The nanobody covered a mixed surface on an NYN domain-containing protein from Coluteocarpeae. In the starting model, its CDR3 lay near the target's N-terminal segment, its framework rested against exposed aromatic side chains, and its CDR2 faced an acidic patch. The structures and outcomes described here were computed rather than measured, so every effect on binding is a prediction.

Target sequence: MATYIAYCNTSVFWDVNDFPVPEGRAIREIVESALEKQGYNWDASITVYGDKDPFSPEETAEAQLTFVERSAKFWRLEKMLVDIHLLAVDNPKPYDNPTAVMLVAKNSKESAEFFDYLERLGFSGFQVLLVVPDDLNAAEVPVPDVALAWRWTNLLENGDPIPTAEYEALVDQRPDCCVQLVSDDEDDDDCCEDDC

Starting nanobody: DVQLVESGGGVVQPGGSLRLSCVASGYTLSDANVGWYRQAPGKEREKVAHIKISGRTRYADSAKGRFTISRDESKNTVYLQMNSLRPEDTAAYYCRAEEPPPFIAYWGQGTLVTVSS

Backbone model:
């Protein structure tokens, strides 16, 4: 019987149009505090997405940030998903070499791919960490099943993630997430009515 | 001293059933997210199913409808009931228990499942 103590590499993907960094706060300090409190490797890579780079070159270098400029939410989300996929390709055995992916971005109804990909990534063994809006309505904007999730204000105040049972209840409020009709087999409806 | 011990593997014909057990000592499995993984010769290890601390379950597409993961807290055991077995299910099956952060994970040594006519 082998006992393993996981060492978790963490990559952060943050859309600053969805979740602007508050005045007077450093993006890396917010990330590092939240990760450290939960036992993740706080020395994380951080990629920032936005329509306009809000950081000076000095701020970018000091905080070791990568900035990706995309003016439309759809393209920021699509680029973010591509970047996460490339990370996943580079880390093919997450159950042996634990890898965390932290997303500070809002879901989009126009991209069901965001939801589905994150759940598959988590199932394959990645530690998916998510930030959700304080006013999240999970019935209107579904959330994926992830390892940990913070409400935005709790993240900023170095507070705790949403309790697991509470978050799972939010996941279960997703009536519109089913992309396949149960009636592909005409009379069978057992997958979509409760989960979507 | 934490140990996970898998059992219940064996040789079965296609269409048969097996129930795998993962028994823990030195650790309470209901305090962990527990998963079953398998590795066929020459392939990467893959997750087949998991059961979270909350009791919530999830399955790989290849296992849905055929496999069921469950937990018996009184026996400190997690099961994988495997029905309608196919030759492509032939693999070593491993139990993994993962505590929430900080990441501490325990593996069993595996139990072999062979599905052949």

Residues were numbered sequentially along each chain, not by an antibody scheme. All changes were made in the binder, and each step was compared with the parent sequence, the best design up to that point.

S54T, in CDR2, was predicted to be favorable for binding. Serine had hydrogen-bonded to target E168; threonine kept that bond and also packed against target T164 and E168. Nearby, binder K52 gained a salt bridge to E168, while binder R96 gained a hydrogen bond to the backbone of target Y95. The extra methyl group probably improved the fit without sacrificing the hydroxyl. S54T entered the parent sequence.

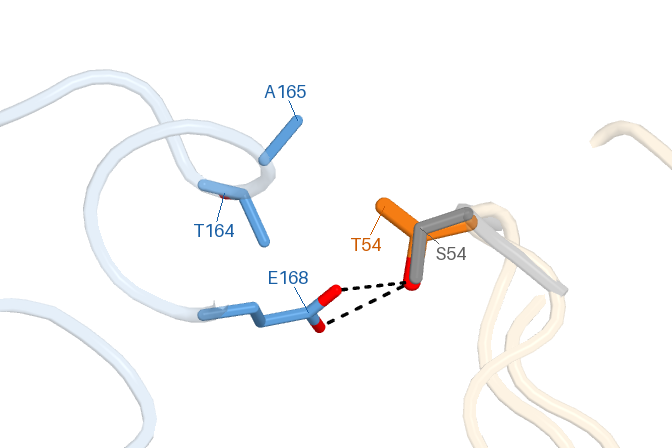
S54T beside target T164, A165 and E168, with the old side chain in gray, the new one in orange and target residues in blue. The close-ups each come from a single predicted structure, whose polar contacts are dashed; some don't hold up in repeat predictions, and the text doesn't count them.

The variant with E98R and Y106R, both in CDR3, was predicted to bind much worse. Binder E98 had hydrogen-bonded to target Q127, whereas arginine only packed against it. Binder Y106 had rested on target A2, and its replacement merely grazed target M1 and T3. Either loss could have contributed, and the pair was discarded.

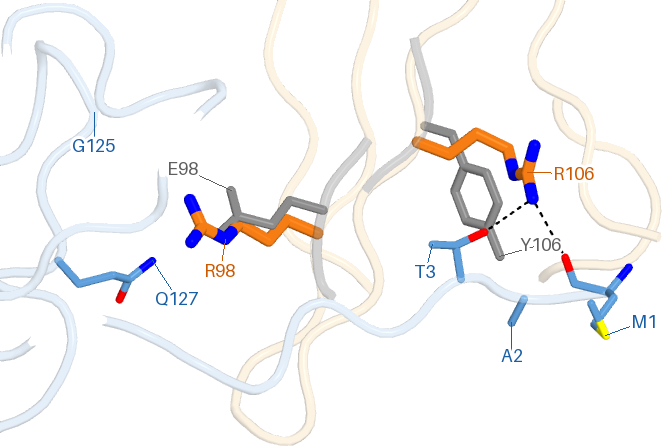
E98R and Y106R with target M1, A2, T3 and Q127.

For A105L, in CDR3, the computed effect on binding was favorable. Alanine had made a backbone hydrogen bond with target T3. Leucine paired instead with the backbone of target Y4 and packed against target Y4, D96 and P98, suggesting that it filled space alanine had left empty. Binder W107 gained a hydrogen bond to target D96 and binder R56 gained polar contacts with target E168, although binder R45 lost its backbone bond to target Y95. A105L was carried forward.

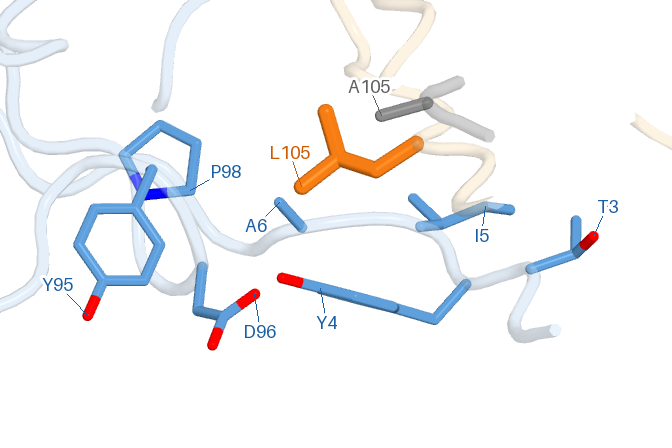
A105L among target T3, Y4, D96 and P98.

In the model, R96Y appeared to leave the binder worse at binding. This CDR3 arginine had packed on target Y95 and hydrogen-bonded to its backbone, while tyrosine found no stable contact. A rigid ring probably could not reproduce the reach of arginine, and a new hydrogen bond from binder E44 to Y95 did not compensate. R96 was retained.

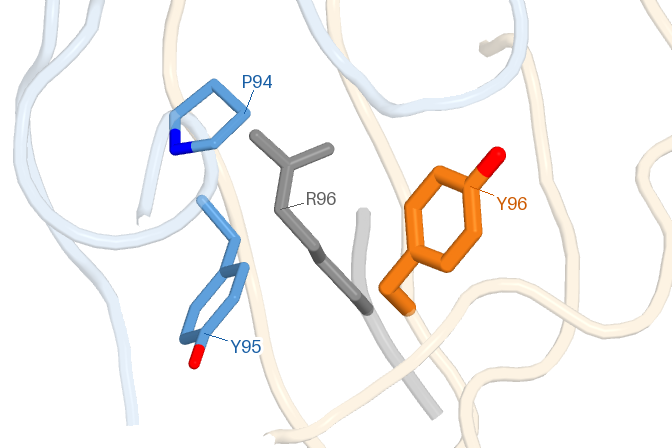
R96Y near target P94 and Y95.

R56L together with Y106E was predicted to be strongly unfavorable. In CDR2, R56 had formed salt bridges with target D145, E168 and D172; leucine only brushed D145. Glutamate at binder position 106 gave up the tyrosine's packing on target T3, and the whole nanobody shifted. Removing a positive charge from an acidic patch was a plausible cause, but its share could not be separated from that of Y106E. Neither change was kept.

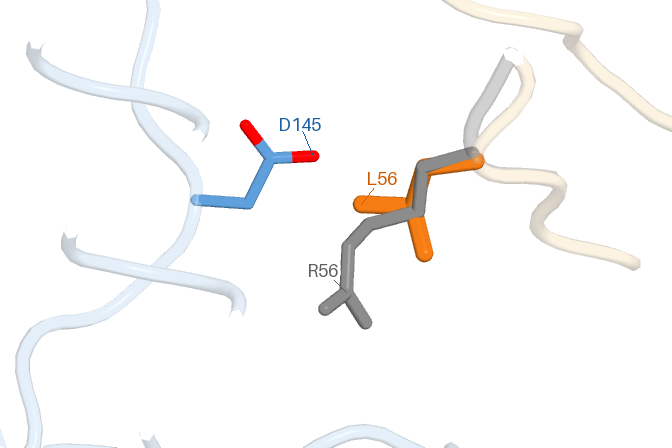
R56L near target D145, with the old binder laid onto the new pose.

The CDR3 variant carrying P101Y and F103S was also expected to bind much worse. Binder P101 had packed on target G39 and Y40, and tyrosine lay against target Y40 and L148 instead. Serine preserved the backbone bond from binder position 103 to target A6 but lost all of phenylalanine's packing on target C8, Y40, P98 and Q127. Lost nonpolar contact, a less constrained loop or both may have been responsible. The parent sequence stood.

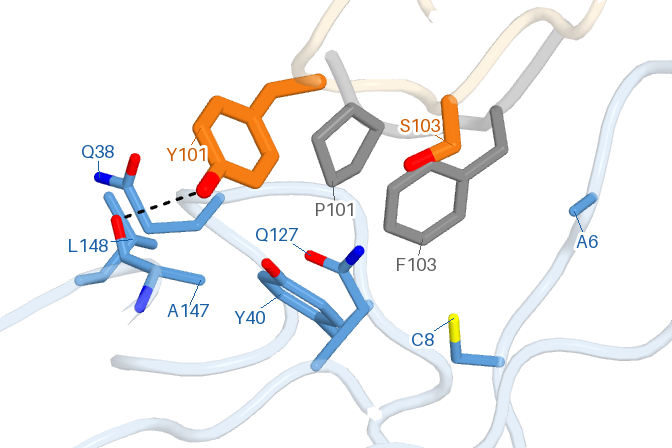
P101Y and F103S with target A6, C8, Y40, Q127 and L148.

The predicted effect of I104P, in CDR3, was unfavorable. Isoleucine had packed on target I5, whereas proline scarcely reached target Y4. Two backbone hydrogen bonds also disappeared, from binder F103 to target A6 and from binder W107 to target A2. Proline restricts backbone geometry and probably disturbed the pairing of CDR3 with the target's strand. It was not adopted.

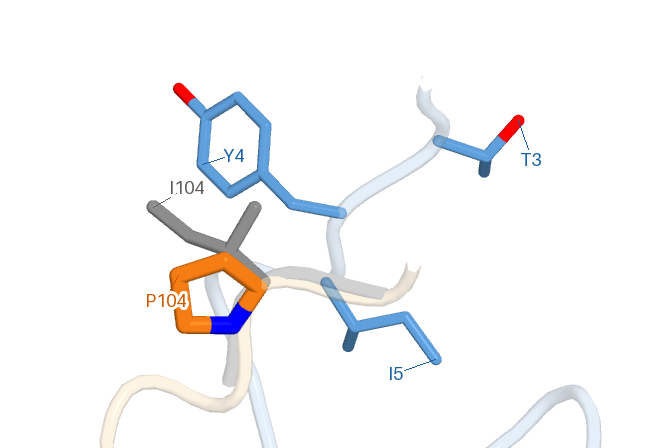
I104P beside target T3, Y4 and I5.

I104K left the modeled binder no better or worse at binding. Lysine likewise lost the packing on target I5, and a few contacts elsewhere lapsed, but the flanking backbone bonds survived. The comparison with proline suggested that backbone shape mattered more here than side-chain packing. The parent sequence kept I104.

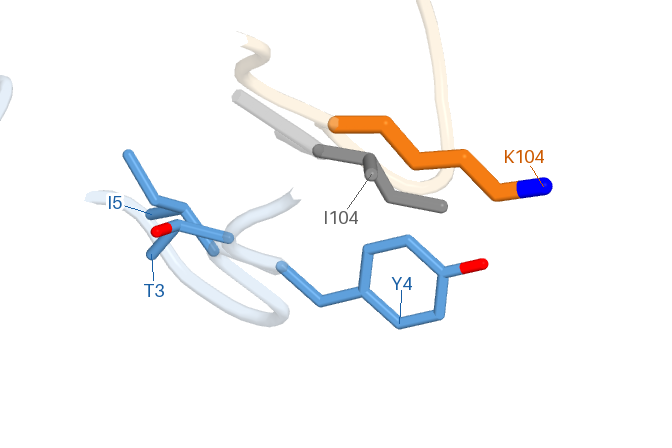
I104K beside target T3, Y4 and I5.

L105G was predicted to be unfavorable for binding. Glycine lost both the backbone bond to target Y4 and the packing on target Y4, D96 and P98, and binder W107 no longer bonded to D96. With the earlier alanine result, this suggested that the site rewarded a substantial nonpolar side chain. L105 stayed.

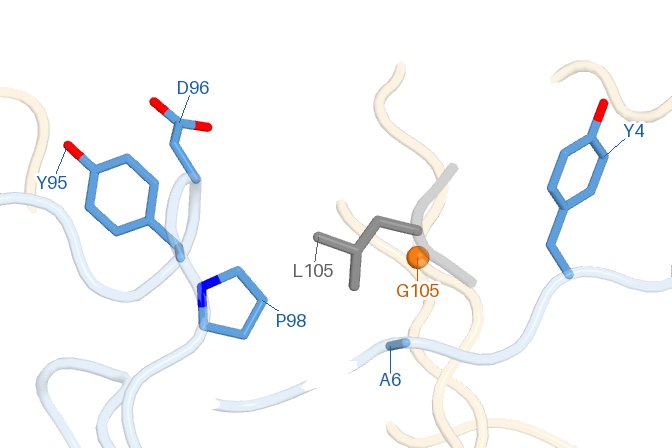
L105G among target Y4, D96 and P98.

The R58F variant, altered in CDR2, bound worse according to the prediction. Both arginine and phenylalanine packed on target F123, so the contacts did not explain the decline. The change was dropped.

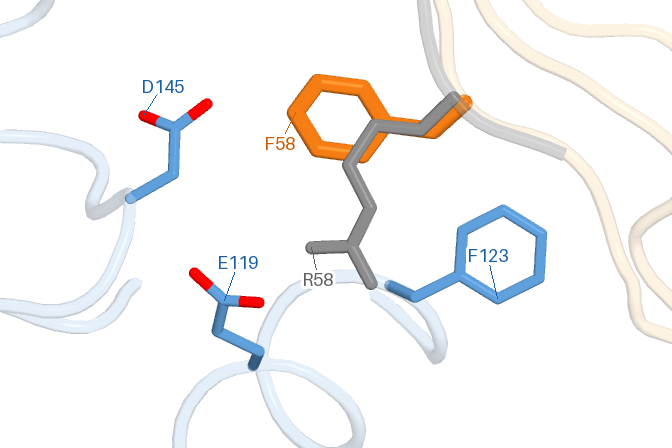
R58F near target E119, F123 and D145.

For R58A combined with F103L, the computed effect was favorable. Alanine still packed on target F123. Leucine kept the backbone bond to target A6 and the packing on target C8, P98 and Q127, losing only target Y40, while binder R56 lost its polar contacts with target E168. No new contact accounted for the gain, and neither change could be credited alone. Both joined the parent sequence.

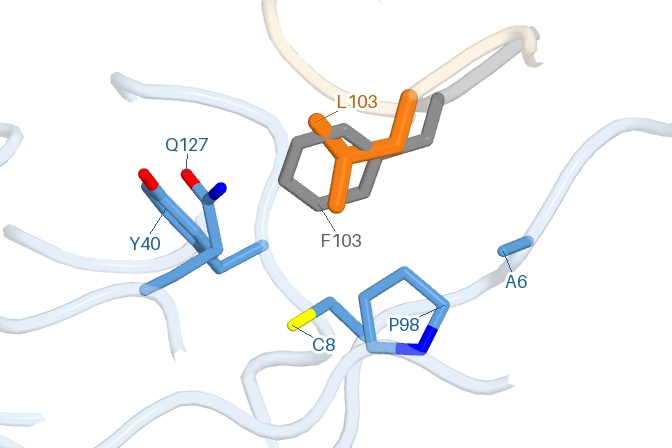
F103L among target A6, C8, Y40, P98 and Q127.

In the model, R96I appeared to leave the binder far worse at binding. Isoleucine made no lasting contact in place of arginine's hydrogen bond and packing at target Y95, and binder R45 also lost its packing there. The branched side chain was probably too short, and it offered no hydrogen-bond donor. It was rejected.

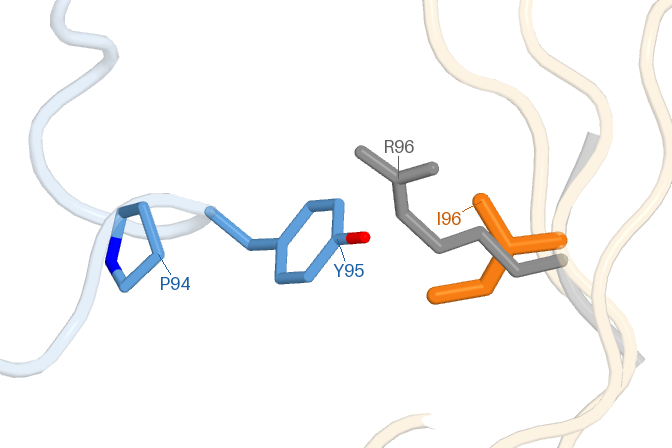
R96I near target P94 and Y95.

K52W, in CDR2, was predicted to be highly unfavorable. Lysine had formed salt bridges with target D145 and E168. The tryptophan variant could not be placed with confidence, so its contacts were uncertain, although a bulky neutral ring seemed poorly suited to a site between two carboxylates. K52 was retained.

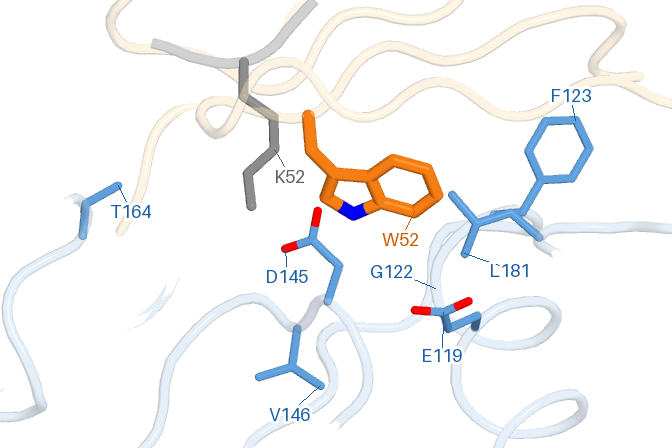
K52W with target E119, F123, D145 and T164.

The P102E variant was expected to bind worse. This CDR3 proline had only lightly touched target I5, A6 and G39, and glutamate grazed A6 alone. However, neighboring binder P101 lost its packing on target G39 and Y40, and binder D61 lost a salt bridge to target R120. The proline may have served mainly to shape the loop, and it was kept.

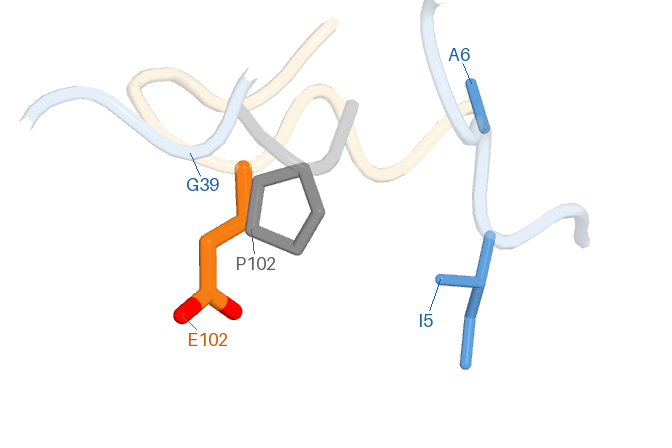
P102E near target I5, A6 and G39.

For E98Q, the computed effect on binding was unfavorable. Glutamate's hydrogen bond to target Q127 gave way to a marginal contact. Because the two side chains are similar in size, the carboxylate was probably the better acceptor for the target's amide. E98 remained.

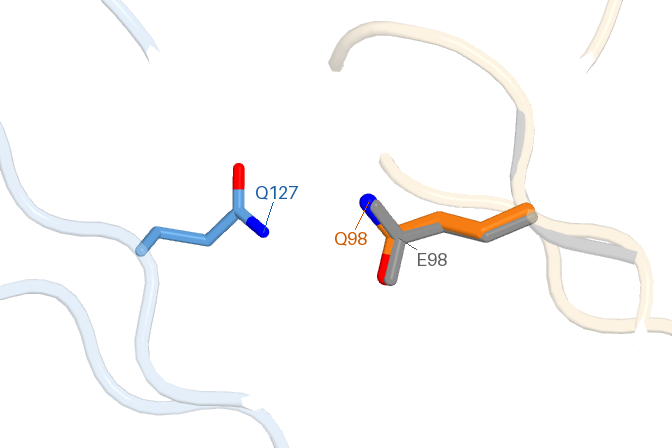
E98Q beside target Q127.

R96A appeared to leave the modeled binder much worse at binding. Alanine lost both of arginine's contacts with target Y95, and the backbone bond from binder L103 to target A6 also disappeared. Aromatic, branched and small replacements had now all lost Y95, pointing to a need for arginine's length and hydrogen bonding. The parent sequence was unchanged.

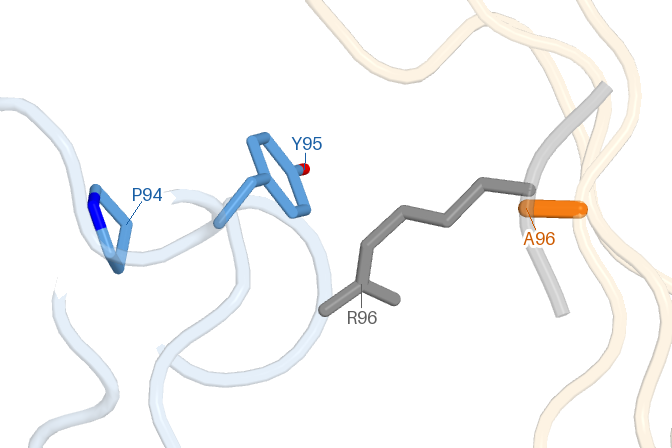
R96A near target P94 and Y95.

P102G was predicted to be unfavorable for binding. Glycine lost proline's light contacts, and binder P101 again came away from target G39. That both a charged and a minimal replacement had this effect supported a conformational role for the proline. The change was not kept.

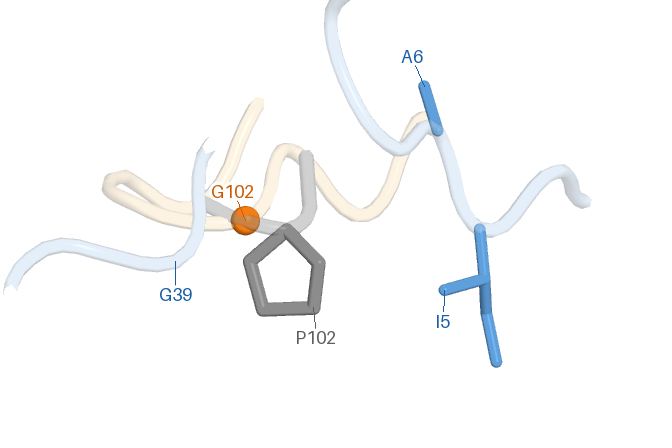
P102G near target I5, A6 and G39.

The variant with L103R and Y106R was predicted to bind far worse. Arginine at binder position 103 kept the backbone bond to target A6 and packed on A6 and target Q127, but lost target C8 and P98. Arginine at 106 still packed on target T3, as tyrosine had. A charge in the largely nonpolar site at 103 may have been costly, though neither change was tested alone. Both were discarded.

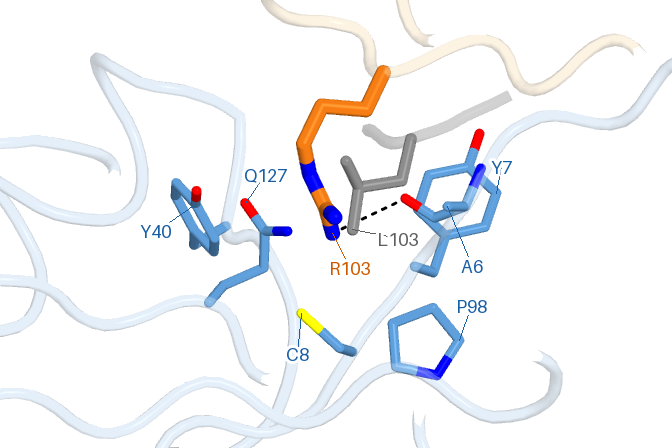
L103R among target A6, C8, P98 and Q127.

The best design overall carried S54T, R58A, F103L and A105L. It was predicted to bind far better than the starting nanobody, and its interface was modeled with confidence.

Final sequence: DVQLVESGGGVVQPGGSLRLSCVASGYTLSDANVGWYRQAPGKEREKVAHIKITGRTAYADSAKGRFTISRDESKNTVYLQMNSLRPEDTAAYYCRAEEPPPLILYWGQGTLVTVSS

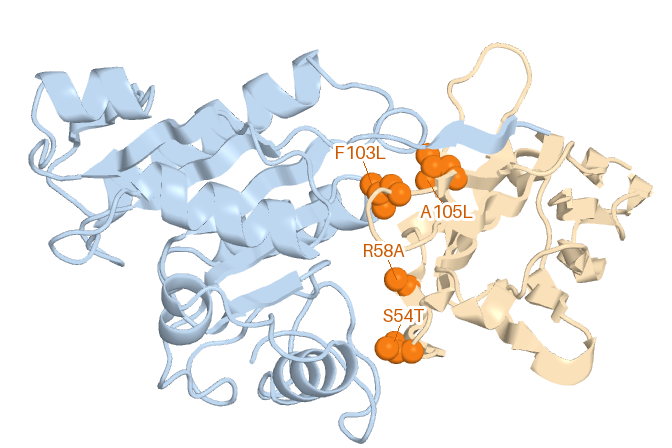
The final complex, with the target in pale blue, the binder in pale orange and side chains differing from the start as orange spheres.

Taken together, the predictions favored a CDR3 that paired through its backbone with target A2, Y4 and A6. Leucine at binder position 105 covered target Y4, D96 and P98, and leucine or phenylalanine at 103 covered target C8 and P98. Binder R96 at target Y95, E98 at target Q127 and the loop proline P102 were each preferred to every replacement tried. At the acidic patch of target D145, E168 and D172, the models favored lysine at binder position 52 and threonine at 54, and probably arginine at 56.

The predictions argued against proline at binder position 104, although lysine was tolerated there, and against glycine at 105, tryptophan at 52 and phenylalanine at 58. Polar or charged residues at 103 and charged residues at 106 appeared only in poorly performing pairs, so the case for avoiding them was less certain.